# Mutating a nanobody against a Shewanella DUF3261 protein

Target, a DUF3261 domain-containing protein from Shewanella: MRSIVCLLLLGIISGCQSSHRWQQTCVPLAATANYCLAPLPWQQHVTPLPADIAQQVRFEHNGKAQELLLQLQFAPENEIMVGLAPLGQSLFTLSFDGNTLNSEHSVLLASNFRGDYLMAVQQLVYWPAAMVQQAIPEANIRDFRCQQGYCRELTLNGKMLASIHYEQTPGWQSPVAVELPDANLRLTIKPM

Starting nanobody, numbered sequentially: QVQLQESGGGLVMTGGSLRLSCAVSGRTFGILAMAWFRQAPGKEREFVSGMLWVAGITYSADSVKDRFTISRDKTKNTVYLQMNSLKPEDTAVYYCAASKPGNLDFSYNPSDYAYWGQGTQVTVSS

Predicted starting complex, target first:
């Protein structure tokens, strides 16, 4: 039972220090298609457990750019993503066990922060194609060798939902560029 | 849980150098940062230098930032504090510490660190 004590305080005190729990977390990638978070591939024995990694991420949305540092840690049953401002202030912590996403974030972060979208983008980039396909059944996923590196495209009825460019072999060590045209969102991810 | 053991302390003359080591063992999943703190007799434990555990970005107290450098050797699973241009004011017990998940900010406050070593004495003589 979620505590009733937080009802009055949720709107006033930043959610009563409780993290939000996402049940069947889905994010829209098109008007008619949602991406629903897939399990952890290493939990499914599809991939090995990744090594812990830091990433420099640059967001571009509607002409505005922001940078953050991600600190990623992986365990057999869980993943933790900590987002930090360039000067080291922690902005958010996401914890995902393959089913439930828990999110905590600083009052310094904009009220429209979407940890669920960030986790979805991570899966679009790093999860095996079969798992991504199951996460958004209406769309078509295609992985291919492109002019400069490797590409992943997600389309629905000929419309591009996501375009991902890997500068090297796809994986955690490749620099990556991501475009979500309907959201007018671009990300670049550089491993550190 | 993580376990920390400091070494490398000792007696050194003003202007000298020491390198402290912190051997890290056990599970580091969920650790945001590692840091060195120090405590002189009769004083509170104070932040010296720290680093983000995975990212390796470092922070130092203003009083030491030009003289002390924190680093990590992943192959030896060891955190170091290189202390140069030592002064008598640097005399203290030095502690290695690790944070844990639930803290949103990198912290300079000892109370935000959950794991501590036993400390190593550094004495800087005139």
């Amino acid at each position: 039972m979620r505590s009733i004590v937080c009802l009055l305080l949720l709107g006033i005190i930043s959610g009563c220090q409780s993290s939000h729990r996402w049940q069947q977390t889905c994010v829209p990638l098109a008007a008619t298609a949602n991406y629903c978070l897939a399990p952890l591939p290493w939990q499914q024995h599809v991939t090995p457990l990744p090594a812990d990694i830091a990433q420099q991420v640059r967001f571009e949305h509607n002409g505005k750019a922001q940078e953050l540092l991600l600190q990623l840690q992986f365990a057999p049953e869980n993943e933790i993503m900590v987002g930090l401002a360039p000067l080291g202030q922690s902005l958010f912590t996401l914890s995902f066990d393959g089913n439930t996403l828990n999110s905590e974030h600083s009052v310094l972060l904009a009220s429209n922060f979407r940890g669920d979208y960030l986790m979805a983008v991570q899966q679009l980039v790093y999860w095996p194609a079969a798992m991504v396909q199951q996460a958004i059944p209406e769309a078509n996923i295609r992985d291919f060798r492109c002019q400069q590196g490797y590409c992943r495209e997600l389309t629905l009825n000929g419309k591009m939902l996501a375009s991902i460019h890997y500068e090297q072999t796809p994986g955690w060590q490749s620099p990556v560029a991501v475009e979500l045209p309907d959201a007018n969102l671009r990300l670049t991810i550089k491993p550190m | 849980q993580v376990q920390l053991q400091e070494s490398g302390g000792g007696l050194v003359m003003t202007g000298g150098s020491l390198r402290l080591s912190c051997a890290v063992s056990g599970r580091t999943f969920g650790i945001l940062a590692m840091a060195w703190f120090r405590q002189a007799p009769g004083k509170e434990r104070e932040f010296v230098s720290g680093m983000l555990w995975v990212a390796g970005i470092t922070y130092s107290a203003d009083s030491v930032k030009d003289r002390f450098t924190i680093s990590r050797d992943k192959t030896k699973n060891t955190v170091y504090l290189q202390m140069n241009s030592l002064k008598p004011e640097d005399t203290a017990v030095y502690y290695c510490a690790a944070s844990k998940p639930g803290n949103l900010d990198f912290s300079y406050n000892p109370s935000d660190y959950a794991y501590w070593g036993q400390g190593t004495q550094v004495t800087v003589s005139s």

All structures and binding changes here are computed predictions, not measurements.

## Step 1: L104→I + A114→N

Binder L104 hydrogen-bonds through its backbone to target S90 and touches E104 and H105, while binder A114 has no steady partner. What does L104→I + A114→N do?

Result: Predicted affinity rises, and this becomes the template for further mutations. I104 only grazes target S90 and S106, and N114 stays free. Binder P101 gains contact with target T93, so CDR3 may settle better overall.

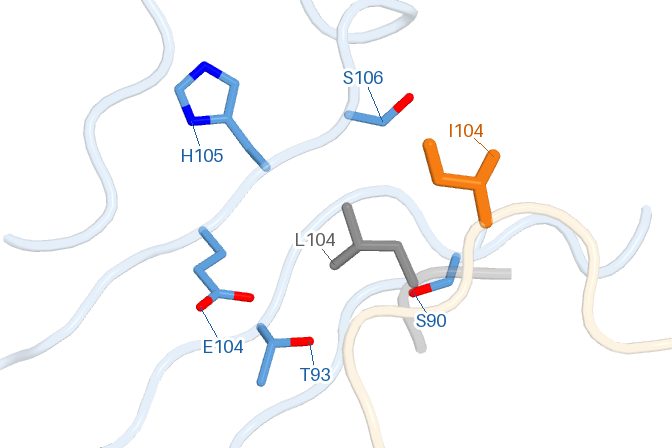
L104→I near target S90 and S106, with the old side chain gray, the new orange and target residues blue. The close-ups each come from a single predicted structure, whose polar contacts are dashed; a bond that most other predictions lack is treated as absent in the text.

## Step 2: I57→L + F106→E

Binder I57 rests on target M192, and binder F106 on target G88. How does I57→L + F106→E fare?

Result: Predicted affinity holds level, and the template stays. The similarly hydrophobic L57 keeps M192, while E106 loses a contact that seems dispensable here.

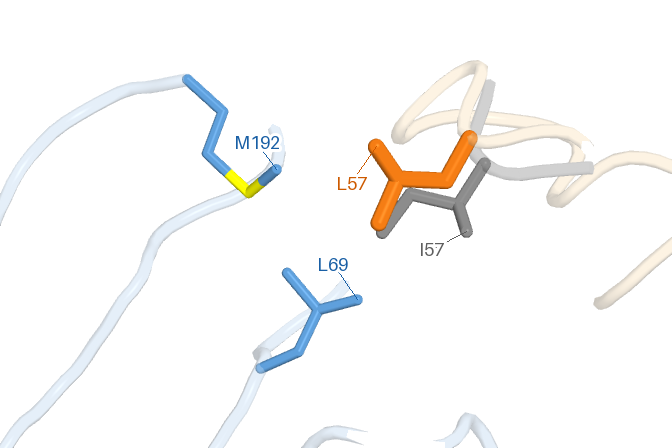
I57→L beside target L69 and M192.

## Step 3: F29→Y + D105→S + S107→I

Binder F29 lies against target Q73–A75 and N78–I80, while binder D105 and S107 lack stable contacts. What follows from F29→Y + D105→S + S107→I?

Result: The modelled interaction gets stronger, and all three mutations join the template. Y29 keeps most of the ring's packing and hydrogen-bonds to target N78, S105 pairs backbones with target S90, and I107 brushes target G88. The added hydrogen bonds plausibly share the credit.

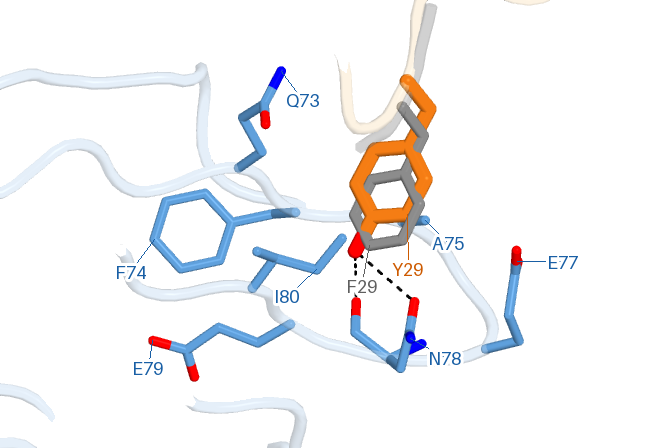
F29→Y among target Q73, F74, N78 and I80.

## Step 4: L32→A + F106→M + I107→Q

Binder L32 covers target V82 and L84 and bonds to Q71. Binder F106 meets target Q89, and I107 skims target G88. What about L32→A + F106→M + I107→Q?

Result: Predicted affinity falls sharply. A32 keeps its backbone bond but loses the hydrophobic pair, and M106 loses Q89. The missing packing probably outweighs Q107's new hydrogen bond to G88.

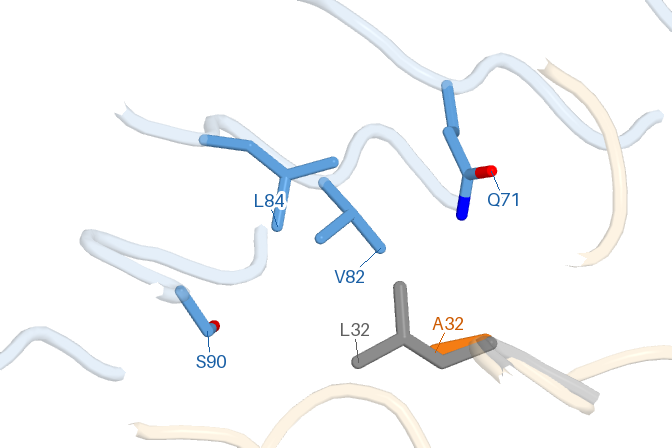
L32→A near target Q71, V82 and L84.

## Step 5: L52→R + S105→L + Y108→F

Binder L52 touches target L84, S105 pairs with target S90's backbone, and Y108 grazes target L87. What does L52→R + S105→L + Y108→F change?

Result: The modelled interaction gets weaker. R52 keeps L84 and bonds to target G88 and S90, L105 bonds to S90 without backbone pairing, and F108 loses contact. The lost pairing, or a charge beside hydrophobic L84, may be responsible.

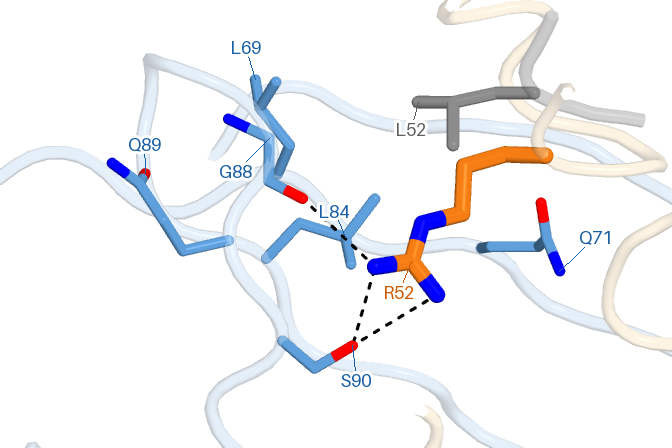
L52→R near target L84, G88 and S90.

## Step 6: I31→F + L32→M + I104→V

Binder I31 bonds to target Q73, L32 contacts target Q71, V82 and L84, and I104 leans on target H105 and S106. Where does I31→F + L32→M + I104→V lead?

Result: Predicted affinity is essentially unchanged, so the template stands. F31 skims Q71 and Q73, and V104 retains S106. M32 preserves leucine's contacts, suggesting that another long hydrophobic side chain can serve there.

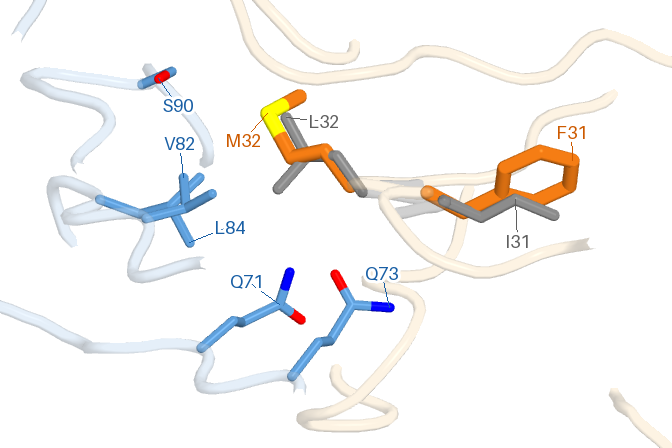
I31→F + L32→M near target Q71, Q73, V82 and L84.

## Step 7: Y59→Q + P101→I + S105→P

Binder Y59 packs and hydrogen-bonds along the target's P86–G88 loop, P101 touches target V82 and T93, and S105 pairs with target S90. What happens with Y59→Q + P101→I + S105→P?

Result: The modelled interaction gets much weaker. Q59 and P105 only brush the loop, while I101 meets target I80 and V82. Likely causes include the missing aromatic ring and P105's lack of a backbone NH to donate.

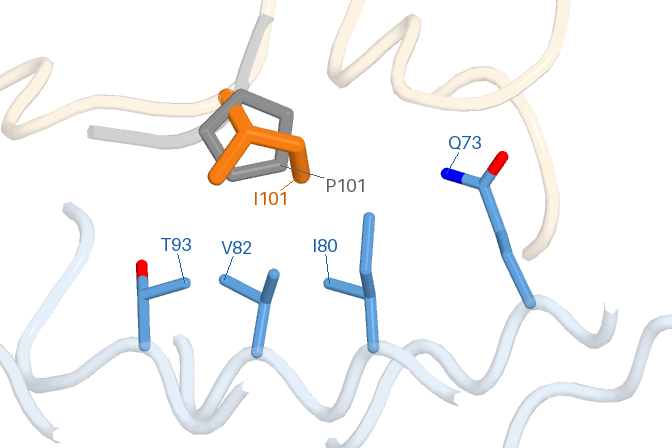
P101→I near target I80, V82 and T93.

## Step 8: L52→Y + I57→R + P101→A

Binder L52 sits on target L84, I57 on target L69 and M192, and P101 on target V82 and T93. How does L52→Y + I57→R + P101→A compare?

Result: Predicted affinity rises, making this the template. Y52 keeps L84 and adds packing and a hydrogen bond at target G88, while R57 retains L69. A101 makes little contact, but its small size may allow binder G102's new backbone bond to T93. No mutation's share is isolated.

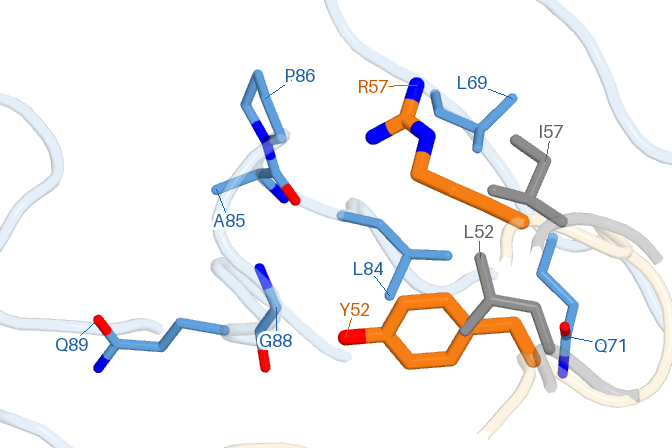
L52→Y + I57→R near target L69, L84 and G88.

## Step 9: Y29→A + Y59→R + I104→V

Binder Y29 lies across the target strands around A75 and N78, Y59 holds target P86–G88, and I104 contacts target S90, F92, H105 and S106. What comes of Y29→A + Y59→R + I104→V?

Result: Predicted affinity falls steeply. The binder cannot be placed reliably, so its new contacts are unknown. Removing two aromatic anchors at once is a plausible cause.

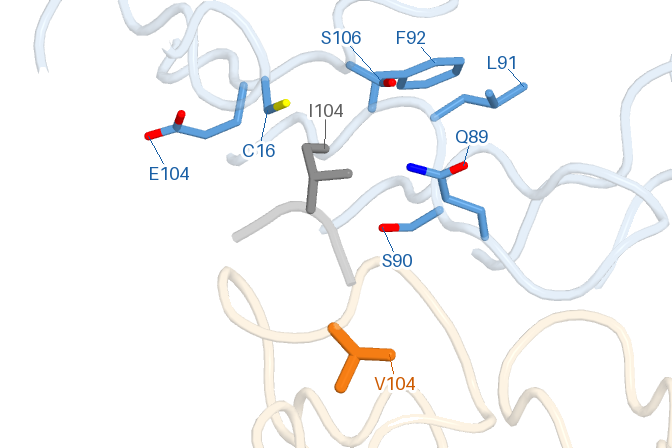
I104→V, laid onto the template's pose, near target S90, F92 and S106.

## Step 10: T28→A + Y59→N + I104→F

Binder T28 just reaches target Q73, Y59 lines target P86–G88, and I104 nestles by target F92. What is the effect of T28→A + Y59→N + I104→F?

Result: The modelled interaction becomes far weaker, and the binder shifts. A28 makes no lasting contact, N59 only bonds to target G88, and F104 lands on target V82. Lost packing at 59 or extra bulk at 104 could explain the move.

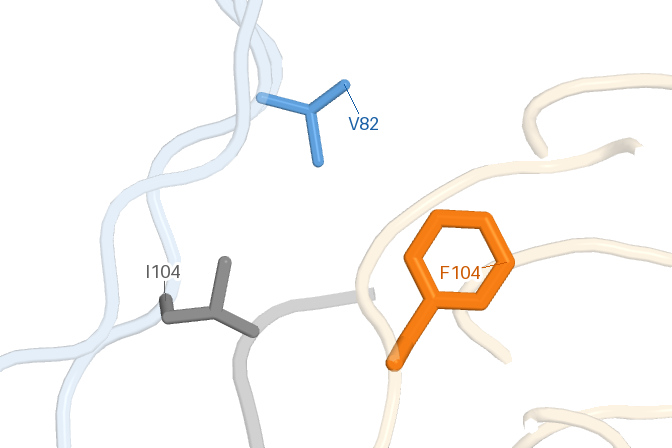
I104→F near target V82, with the template laid onto the variant's pose.

## Step 11: G30→M + V54→W

Binder G30 lightly touches target Q73 and I80, and V54 fits against target D52, I53, Q71 and Q73. What does G30→M + V54→W bring?

Result: A large fall in predicted affinity follows. M30 meets I80, W54 loses I53, and binder Y29 stops packing against target Q73 and F74. The added bulk may push CDR1 out of place.

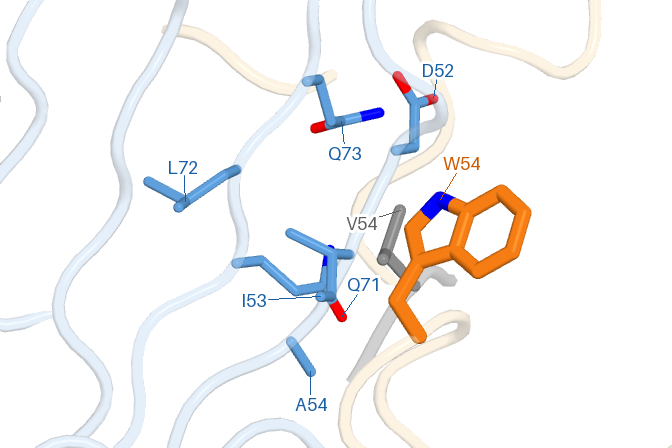
V54→W near target D52, I53, Q71 and Q73.

## Step 12: R57→N + Y59→E + F106→W

Binder R57 touches target L69, Y59 target P86–G88, and F106 target G88 and Q89. How does R57→N + Y59→E + F106→W turn out?

Result: The modelled interaction weakens. N57 only grazes target L69 and M192, and E59 keeps just G88. W106 preserves both contacts, so the two CDR2 mutations are the likelier cause.

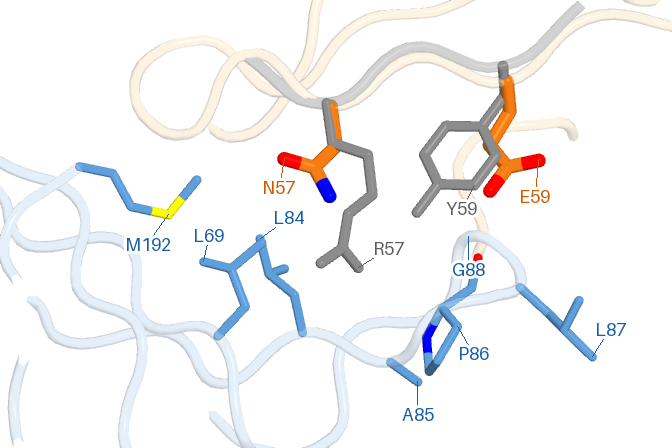
R57→N + Y59→E near target L69, P86, L87 and G88.

## Step 13: Y29→F + L32→M + S105→T

Binder Y29 bonds to the backbone of target N78 and E79, L32 contacts target Q71 and V82, and S105 pairs with target S90. What does Y29→F + L32→M + S105→T do?

Result: Predicted affinity falls. M32 and T105 keep their predecessors' contacts, and F29 still packs but loses both hydrogen bonds. This points to the tyrosine hydroxyl, consistent with step 3, though neither step isolates it.

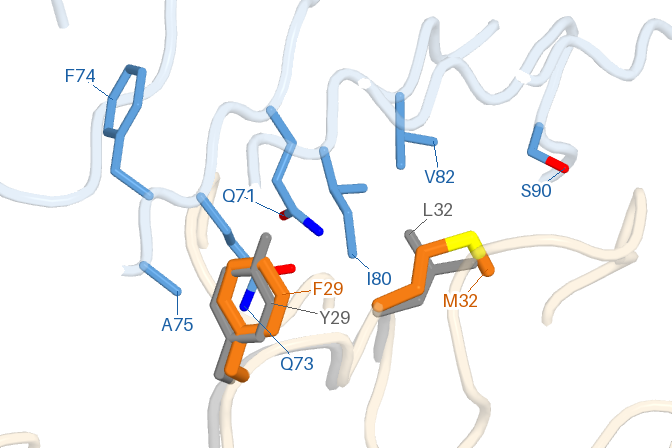
Y29→F + L32→M near target Q71, Q73, I80 and V82.

## Step 14: R27→K + Y59→Q

Binder R27 forms a salt bridge with target E77, and Y59 lies along target P86–G88. What follows from R27→K + Y59→Q?

Result: The modelled interaction weakens greatly, and the pose changes. K27 loses E77 despite keeping the charge, and Q59 merely skims target G88 and Q89. Loosening two separate anchors probably lets the binder slide.

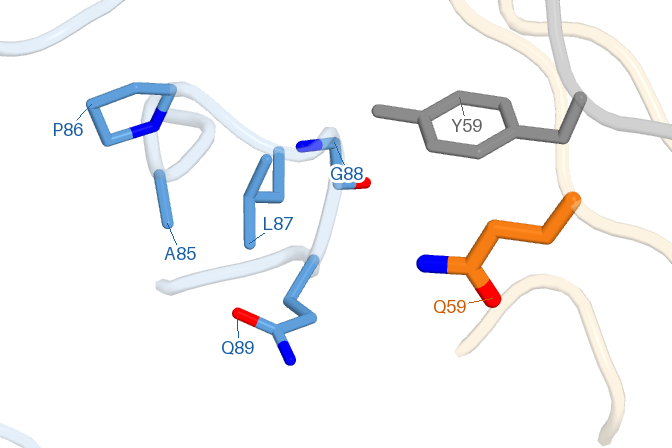
Y59→Q beside target P86, L87, G88 and Q89.

## Step 15: Y52→N + R57→K

Binder Y52 spans target L84 and G88, and R57 rests on target L69. How does Y52→N + R57→K fare?

Result: Predicted affinity drops. N52 keeps L84 but seems too short to reach G88. K57 trades L69 for a bond to target P86, possibly displacing binder Y59, which loses its contacts there.

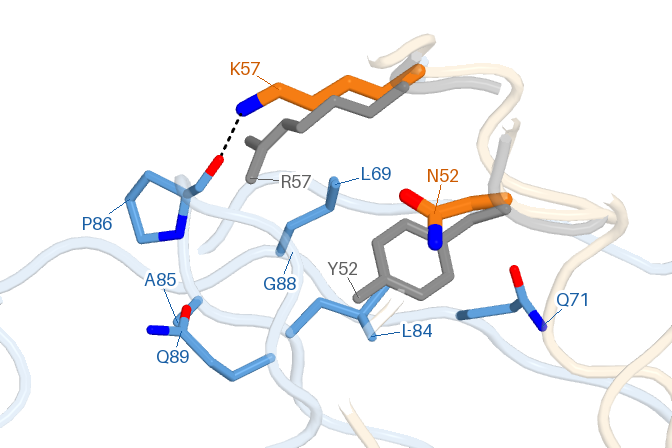
Y52→N + R57→K near target L69, L84, P86 and G88.

## What does this target want from a binder?

The best design comes from step 8, with predicted affinity far above the start. It carries F29→Y + L52→Y + I57→R + P101→A + L104→I + D105→S + S107→I + A114→N.

Final sequence: QVQLQESGGGLVMTGGSLRLSCAVSGRTYGILAMAWFRQAPGKEREFVSGMYWVAGRTYSADSVKDRFTISRDKTKNTVYLQMNSLKPEDTAVYYCAASKAGNISFIYNPSDYNYWGQGTQVTVSS

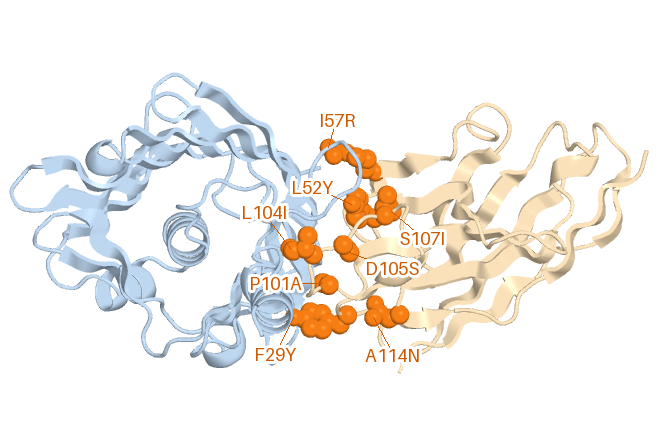
The final complex, with the target pale blue, the binder pale orange and mutated side chains as orange spheres.

The predictions favor binder tyrosines that both pack and hydrogen-bond to the target's backbone: Y29 at target Q73–A75 and N78–I80, Y52 at target L84 and G88, and Y59 along target P86–G88. They also favor arginine at binder position 27 facing target E77, a long hydrophobic side chain at 32 over target V82, and moderately sized aliphatic residues at 54 and 104. Backbone bonds complete the interface, linking binder I31 and L32 to the target's Q71–Q73 strand, and binder S105 and I107 to target S90 and G88.

Because mutations come in groups, individual blame remains an inference. Still, every variant replacing binder Y59 has lower predicted affinity, and the predictions also discourage shortening positions 32 or 52, enlarging 30 and 54 together, or placing proline at 105.